Mutating a nanobody against Immunity protein 8

The target is Immunity protein 8 of a polymorphic toxin system from Gammaproteobacteria.

Target sequence: MYARVKNIMSPDLDYGSFPDDPENCCVLIEVEIGPSESKGAEVFSFEVVTPAVVKSLPAPSWLRGYLLLPEFSWAGIEEAVNNLVAQCTGSDWGEVSNKLSRTLGWEFEGYEPHAT

Starting nanobody, numbered sequentially rather than by an antibody scheme: QVQLVESGGGVVQTGDSLMLSCTVSGHTSLRRPMGWFRQTPRKQREFVAAISSLGGSTIYGNSVKGRFTVSRDNAKNMVYLRMNSLKPEDTAVYFCAVRLRFLGGHRIGEFKFYWGQGTQVTVSS

Predicted complex (target, then binder):
């Protein structure tokens, strides 16, 4: 099974626009990803961060769910997400979504008790 | 500020059906997964069901698979739990919950659950 990006958006920024300072930003990105052969999708998320923002994070910190870009770019986001999704294959959607969740925030994360 | 209000609880008999509702307010565009949890007399909150942001995917706790159905109406900001074939073991306070991004805080560990006050379901044998 192959997955495909169905939509990329941000609740904080209109698609195609830029943050006030593209070299110093942290932007939540939501992506709709689903099986290539069907219309269904689930939502995955991550934060686009620039080096200036990473420097200001509390330290020490473990980092997952960030995409580091030198500056904010919808094209850079699109390329990074498409490359990740292309590598996440499996026998069913459960396997594919589990692989995506190693890097991205899966929308169901934290709901089941084993994830605590 | 999001508010969650559960309704539809009550006292029913083994084998009955019941539908719970959750009204979500204080957020104009709630595109988030919604969950149902329950707390039994034994104190620990148990995962019951969740429905995806878009409504196309659902997950269920093992004890309720095949008996319970979660659904949502995003136009009304409503989430539902249809409970069929109820058993005494289903007796609990049922909570609607959403995991939201905490704005203005540190990014790591920033998602938090927001809970309703709960609605009591009691299943008599």
């Amino acid at each position: 099974m192959y997955a495909r990006v169905k939509n990329i958006m941000s609740p904080d920024l209109d698609y195609g626009s830029f943050p006030d300072d593209p070299e110093n930003c942290c932007v939540l990105i939501e992506v709709e990803i689903g099986p290539s052969e069907s219309k269904g999708a689930e939502v995955f998320s991550f934060e686009v961060v620039t080096p200036a923002v990473v420097k200001s994070l509390p330290a020490p910190s473990w980092l997952r769910g960030y995409l580091l870009l030198p500056e904010f770019s919808w094209a850079g986001i699109e390329e990074a997400v498409n490359n990740l999704v292309a590598q996440c294959t499996g026998s069913d959607w459960g396997e594919v979504s589990n692989k995506l969740s190693r890097t991205l925030g899966w929308e169901f994360e934290g709901y089941e008790p084993h994830a605590t | 500020q999001v508010q969650l209000v559960e309704s539809g609880g009550g006292v029913v008999q083994t084998g009955d059906s019941l539908m719970l509702s959750c009204t979500v307010s204080g957020h104009t565009s709630l595109r988030r997964p919604m969950g149902w949890f329950r707390q039994t007399p034994r104190k620990q909150r148990e995962f019951v069901a969740a429905i995806s942001s878009l409504g196309g995917s659902t997950i269920y706790g093992n004890s309720v698979k095949g008996r319970f159905t979660v659904s949502r109406d995003n136009a009304k900001n409503m989430v539902y739990l249809r409970m069929n074939s109820l058993k005494p073991e289903d007796t609990a306070v049922y909570f609607c919950a959403v995991r939201l991004r905490f704005l203005g805080g540190h990014r790591i560990g920033e998602f938090k659950f927001y809970w309703g006050q709960g609605t009591q379901v009691t299943v008599s044998s």

All structures and binding outcomes here are computed predictions, not measurements.

Here p.Pro33Asp/p.Ser53Asp/p.Ile108Thr sharply lowers predicted binding relative to the starting nanobody. Pro33 in CDR1 originally rests against target Glu107, Phe108 and Tyr111, while Ser53 in CDR2 and Ile108 in CDR3 only graze the target. The variant cannot be placed reliably. Two new carboxylates near target Glu107 could be repelled, but no single mutation can be blamed.

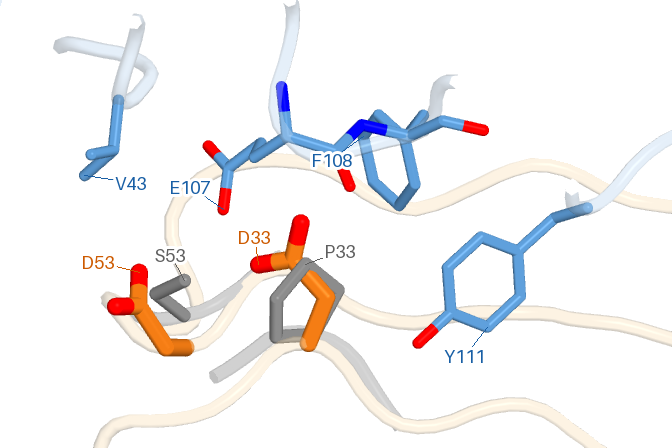
p.Pro33Asp/p.Ser53Asp overlaid on the earlier pose, with old side chains gray, new ones orange, and target Val43, Glu107, Phe108 and Tyr111 blue. Throughout, dashed lines are the polar contacts of just the one model drawn; the description keeps to bonds found in a majority of the models.

Within the binder, the p.Pro33Ala/p.Leu54Ser/p.Gly109Tyr change increases predicted affinity. Ala33 keeps proline's packing and its backbone hydrogen bond to target Tyr111. Position 54 in CDR2 trades a faint contact with target Glu32 for one with Ala41, and Tyr109 in CDR3 lies against target Glu47, where glycine had no lasting partner. Their contributions cannot be separated, and all three enter the running best.

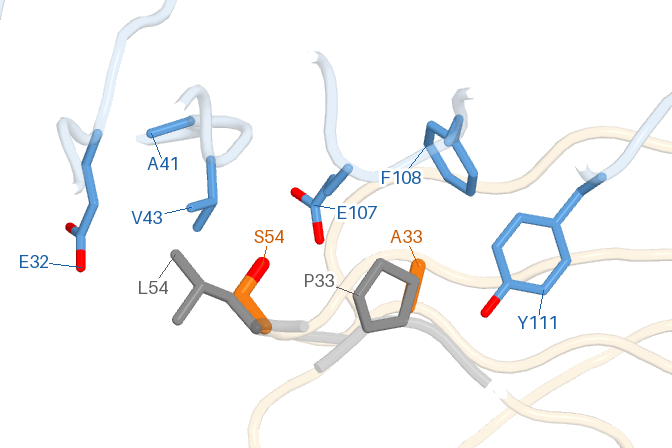
p.Pro33Ala/p.Leu54Ser beside target Glu32, Ala41, Glu107, Phe108 and Tyr111.

The p.Gly35Asp/p.Phe113Asp variant, set against the running best, is predicted to be a far weaker binder. Phe113 in CDR3 normally covers target Gly110 and Tyr111, and Gly35 in CDR1 sits at the edge of that tyrosine. No dependable pose emerges, plausibly because an aromatic partner is lost and two charges crowd the ring.

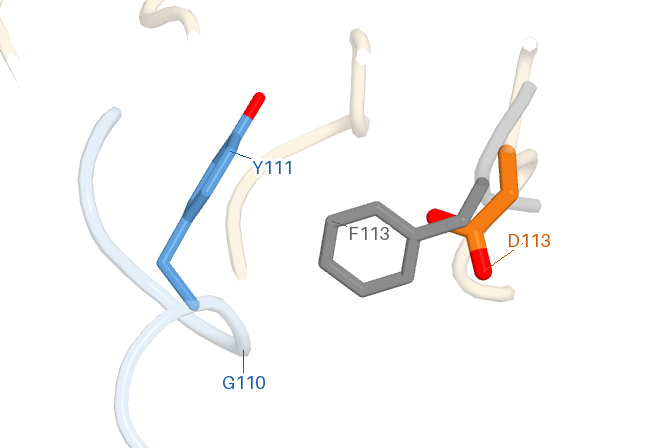
p.Phe113Asp overlaid on the earlier pose, near target Gly110 and Tyr111.

If the binder undergoes p.Ala33Ile/p.Ser54Ile/p.Ile108Ala, its complex is expected to form much less readily. In the running best, Ile108 leans on target Cys26, Leu57 and Tyr66, and Ser54 hardly participates. The variant's placement is uncertain, but alanine may be too short for that hydrophobic patch, and a branched residue at binder position 33 may fit poorly against target Phe108 and Tyr111.

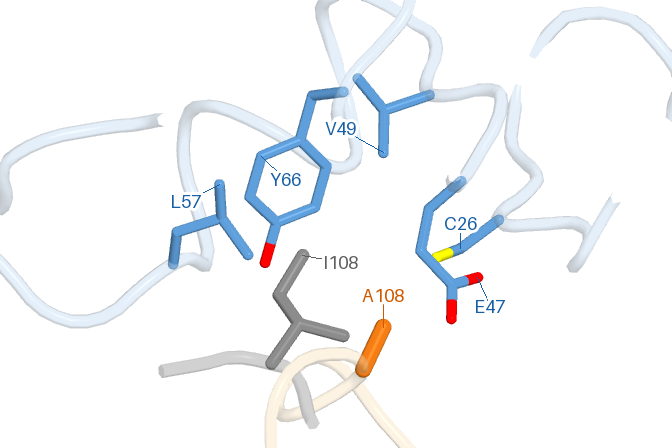
p.Ile108Ala among target Cys26, Val49, Leu57 and Tyr66.

When p.Ser52Arg/p.Ala97Gly/p.Phe113Ser is introduced into the running best, predicted binding declines steeply. Ser52 in CDR2 had fitted against target Phe108, with Ala97 in CDR3 just reaching target Tyr111. There is no trustworthy new pose. Added bulk beside one target ring and the loss of binder Phe113 from the other are both plausible causes.

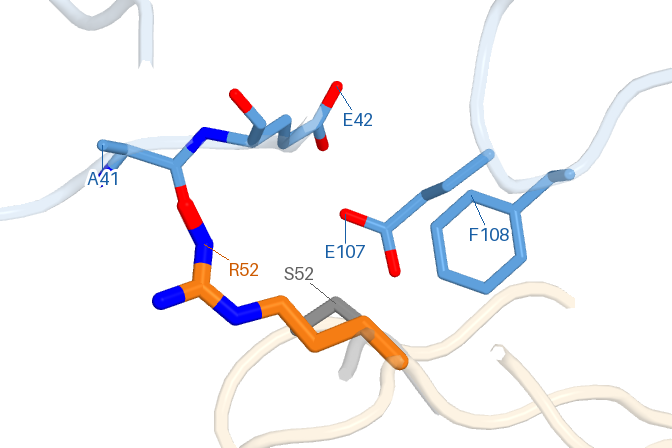
p.Ser52Arg near target Ala41, Glu42, Glu107 and Phe108.

Here p.Arg32Tyr/p.Ser52Arg/p.Arg101Lys greatly lowers modelled binding. Tyr32 in CDR1 gives up arginine's salt bridge to target Glu30. Arg52 contacts target Glu107 and Phe108 and hydrogen-bonds to the Ala41 backbone, but binder Ser57 loses its bond to target Glu42. Lys101 in CDR3 stays on target Leu28 and adds a salt bridge to Glu47. The new contacts apparently fail to repay what is disturbed.

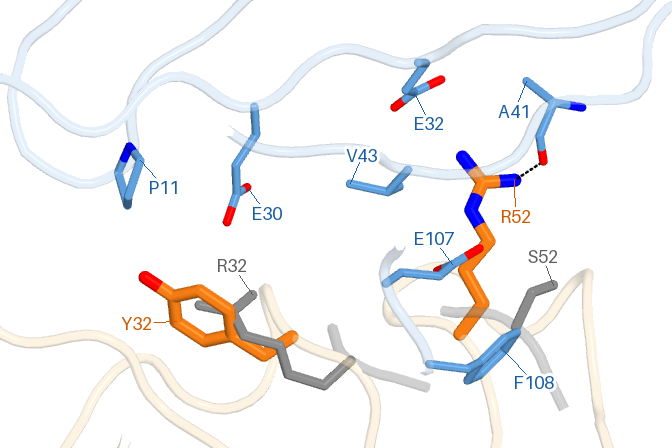
p.Arg32Tyr/p.Ser52Arg with target Pro11, Glu30, Ala41, Glu107 and Phe108.

Within the binder, the p.Met34Leu/p.Tyr109Gly change increases computed affinity, and this variant becomes the running best. Leu34 in CDR1 only brushes target Tyr111, as methionine did, and restoring Gly109 removes most of that position's contact with target Glu47. The gains lie elsewhere: binder Ala33 adds a backbone hydrogen bond to target Glu107, and binder Ile108 reaches target Val53. Either mutation may help the loops settle, and Tyr109 is evidently dispensable despite having arrived in an improved variant.

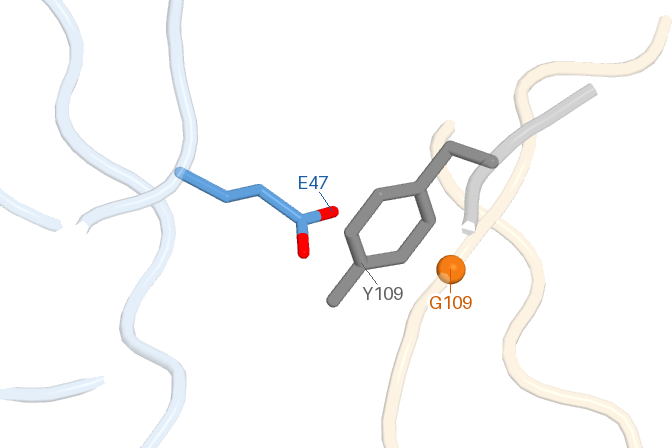
p.Tyr109Gly next to target Glu47.

The p.Gly56Ser/p.Arg101Tyr variant, set against the running best, is a weaker binder in the prediction. Arg101 by now forms salt bridges with target Asp12 and Glu47 and lies along Leu28, whereas tyrosine offers a hydrogen bond to Ser45. Ser56 in CDR2 gains a bond to the target Ala41 backbone, but the pose shifts and binder Ile108 leaves target Val53 and Leu57 for Ser45 and Phe46. Losing the positive charge between two acids is a likely cost.

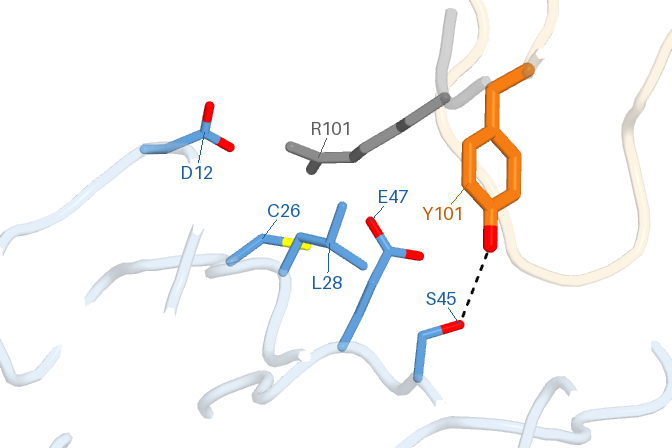
p.Arg101Tyr among target Asp12, Leu28, Ser45 and Glu47.

If the binder undergoes p.Ser53Arg/p.Ile108Leu, its complex is predicted to form far less readily. Arg53 gains salt bridges to target Glu30 and Glu32 but lacks serine's side-chain hydrogen bond to Glu107, and binder Ala33 loses its bond to that glutamate too. Leu108 withdraws from target Val53 and Leu57 and scarcely meets Tyr66. Pairing extra charges seems to be worth less than preserving the existing fit.

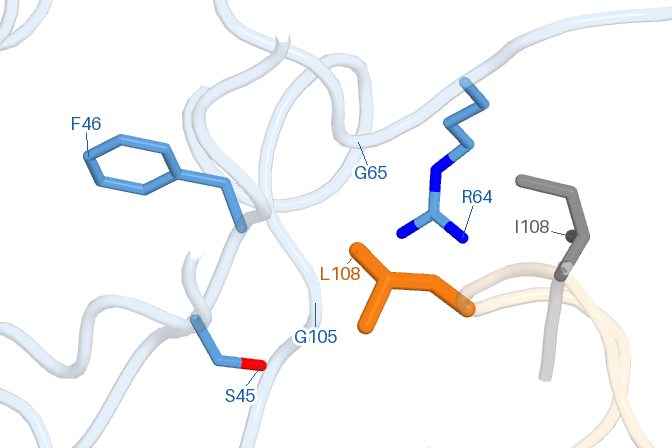
p.Ile108Leu, with the old binder overlaid on the new pose, near target Ser45, Phe46, Arg64 and Gly65.

When p.Leu34Ile/p.Ser53Arg/p.Ile108Leu is introduced into the running best, modelled binding declines severely. Ile34 remains marginal to the interface. Arg53 again exchanges a side-chain bond to target Glu107 for a salt bridge to Glu30. Leu108 moves to target Ser45 and Gly65, and Arg107 in CDR3 loses hydrogen bonding to target Asn24, suggesting that this loop is unseated.

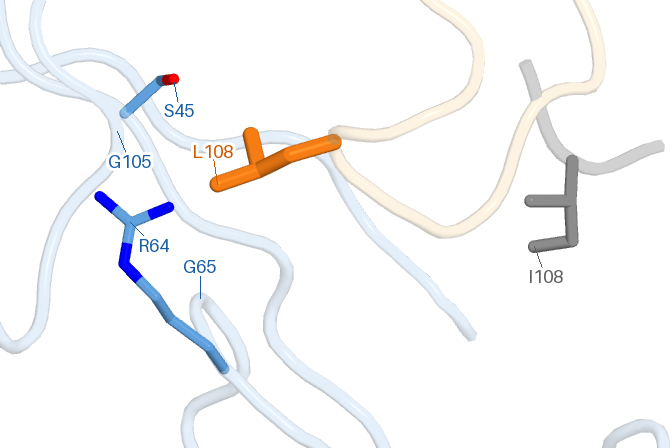
p.Ile108Leu, with the old binder overlaid on the new pose, beside target Ser45, Arg64, Gly65 and Gly105.

Here p.Arg107Thr/p.Ile108Leu lowers predicted binding. Arg107 had hydrogen-bonded to both the backbone and side chain of target Asn24 while resting on Val53, and the shorter threonine makes only glancing contacts. Leu108 keeps the hydrophobic patch and adds target Cys26 and Val49, so the missing arginine looks the likelier cause.

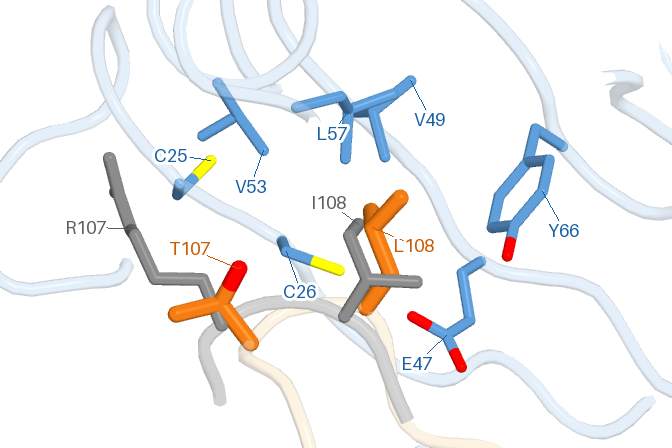
p.Arg107Thr/p.Ile108Leu against target Cys26, Val49, Val53, Leu57 and Tyr66.

Within the binder, the p.Gly35Ala/p.Arg107Asn/p.Ile108Val change greatly decreases expected affinity. Ala35 meets target Tyr111 more fully than glycine did, but Asn107 finds no stable partner and Val108 retains only target Tyr66. Shortening these CDR3 neighbours together probably loosens the loop's hold.

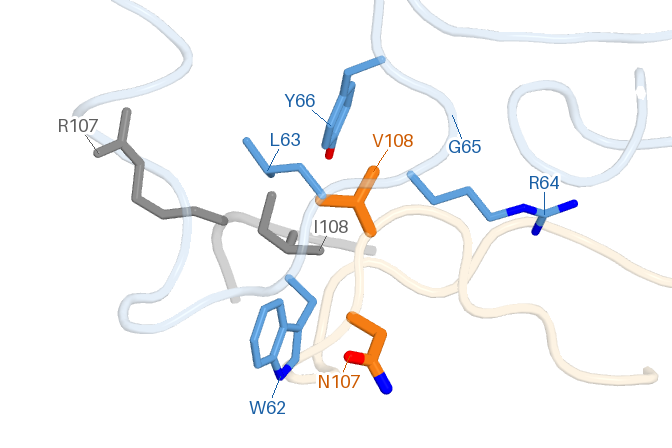
p.Arg107Asn/p.Ile108Val, with the old binder overlaid on the new pose, near target Trp62, Leu63 and Tyr66.

The p.Arg32Tyr/p.Ile108Leu variant is predicted to bind about as well as the running best, and is not carried forward. Tyr32 loses the salt bridge to target Glu30, and bonds to target Asp12, Asn24 and Glu107 also drop away. In possible compensation, Leu108 sits on target Cys26, Leu57 and Tyr66 with a backbone hydrogen bond to Tyr66, and binder Arg99 forms a salt bridge with target Glu109. Both mutations are thus tolerable, at least together, which casts suspicion on their companions in earlier variants.

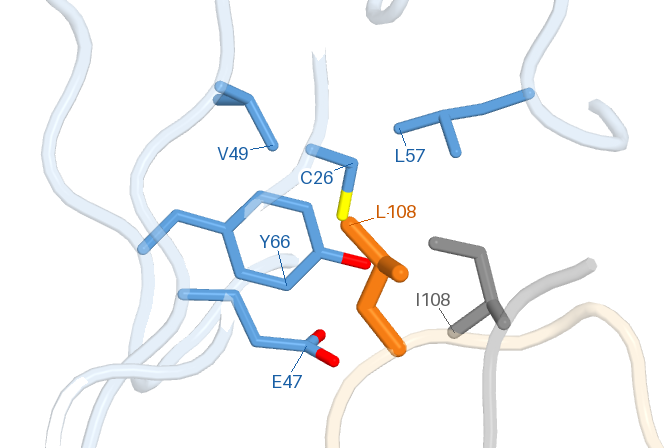
p.Ile108Leu, with the old binder overlaid on the new pose, among target Cys26, Val49, Leu57 and Tyr66.

If the binder undergoes p.Ser53Arg/p.Arg107Thr/p.Ile108Leu, its complex is expected to form much less readily. Arg53 pairs with target Glu30 and Glu32 in place of serine's side-chain bond to Glu107. Thr107 lacks the bonds to target Asn24, and Leu108 holds only target Leu57 and Tyr66. The drop exceeds that of p.Arg107Thr/p.Ile108Leu, pointing to a separate cost for Arg53.

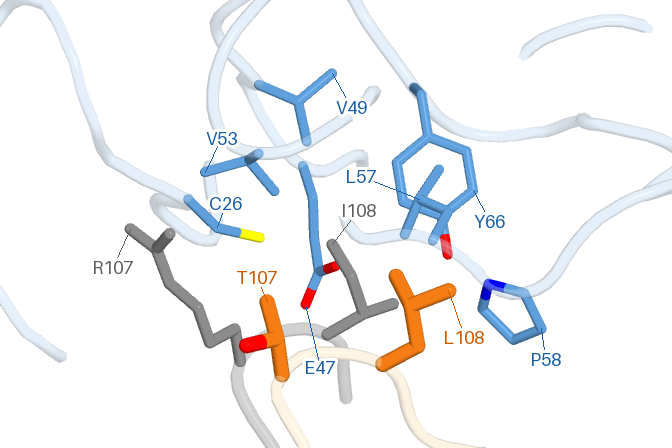
p.Arg107Thr/p.Ile108Leu beside target Cys26, Val53, Leu57 and Tyr66.

When p.Val98Ile/p.Arg101Pro is introduced into the running best, computed binding declines sharply. Position 98 in CDR3 stays at the fringe of target Tyr111, while Pro101 abandons the salt bridges to target Asp12 and Glu47. Proline may also bend the loop: binder Arg107 loses bonding to target Asn24, and binder Ile108 leaves target Val53 despite gaining a backbone bond to Tyr66.

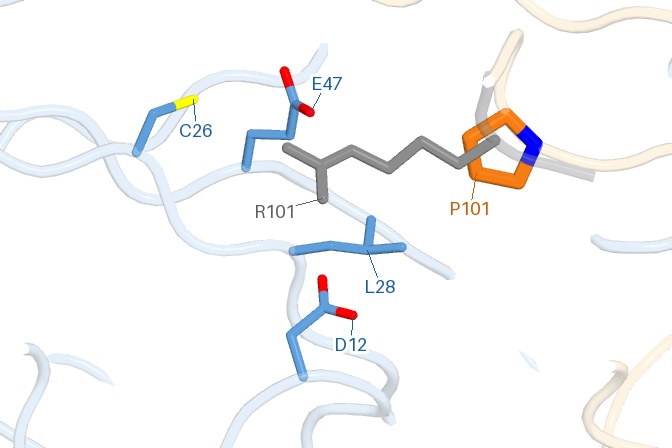
p.Arg101Pro near target Asp12, Cys26, Leu28 and Glu47.

The best design overall is p.Pro33Ala/p.Met34Leu/p.Leu54Ser, with position 109 back at glycine. It is predicted to bind far better than the start, and its interface is modelled with moderate confidence.

Final sequence: QVQLVESGGGVVQTGDSLMLSCTVSGHTSLRRALGWFRQTPRKQREFVAAISSSGGSTIYGNSVKGRFTVSRDNAKNMVYLRMNSLKPEDTAVYFCAVRLRFLGGHRIGEFKFYWGQGTQVTVSS

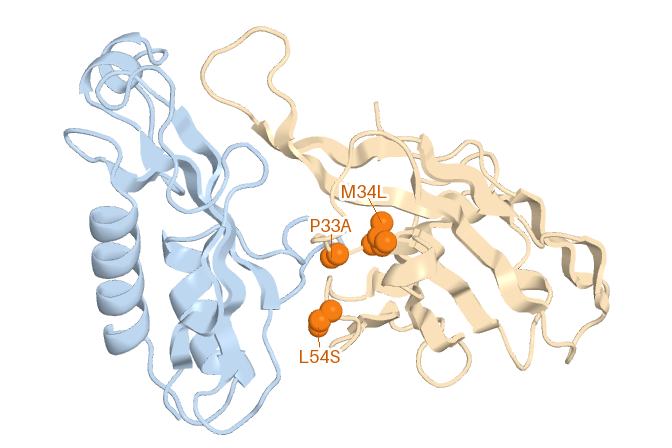
The final complex, with the target pale blue, the binder pale orange and the side chains of p.Pro33Ala/p.Met34Leu/p.Leu54Ser as orange spheres.

The predictions favor a binder that encloses target Phe108 and Tyr111. Small side chains at binder Ala33, Ala50, Ser52 and Ser57 join Ile59 around the phenylalanine, while framework Phe37 and Phe47 and CDR3 Arg99 and Phe113 meet the tyrosine. Binder Ala33 and Ser53 add hydrogen bonds to target Glu107. Leu34 and Ser54 accompany the improvements but make little direct contact.

Around this core, the predictions favor binder Arg101 between target Asp12 and Glu47, a long hydrogen-bond donor such as Arg107 toward target Asn24, and isoleucine, or in some settings leucine, at binder position 108 on target Val53, Leu57 and Tyr66. Binder Arg31 and Arg32 complement the acidic patch at target Glu30 and Glu32, though Arg32 appears replaceable. The changes to avoid in the binder, judged from combined mutations, are acids facing the two target rings, arginine at 52 or 53, tyrosine or proline at 101, shorter side chains at 107 and 108, and loss of the ring at 113.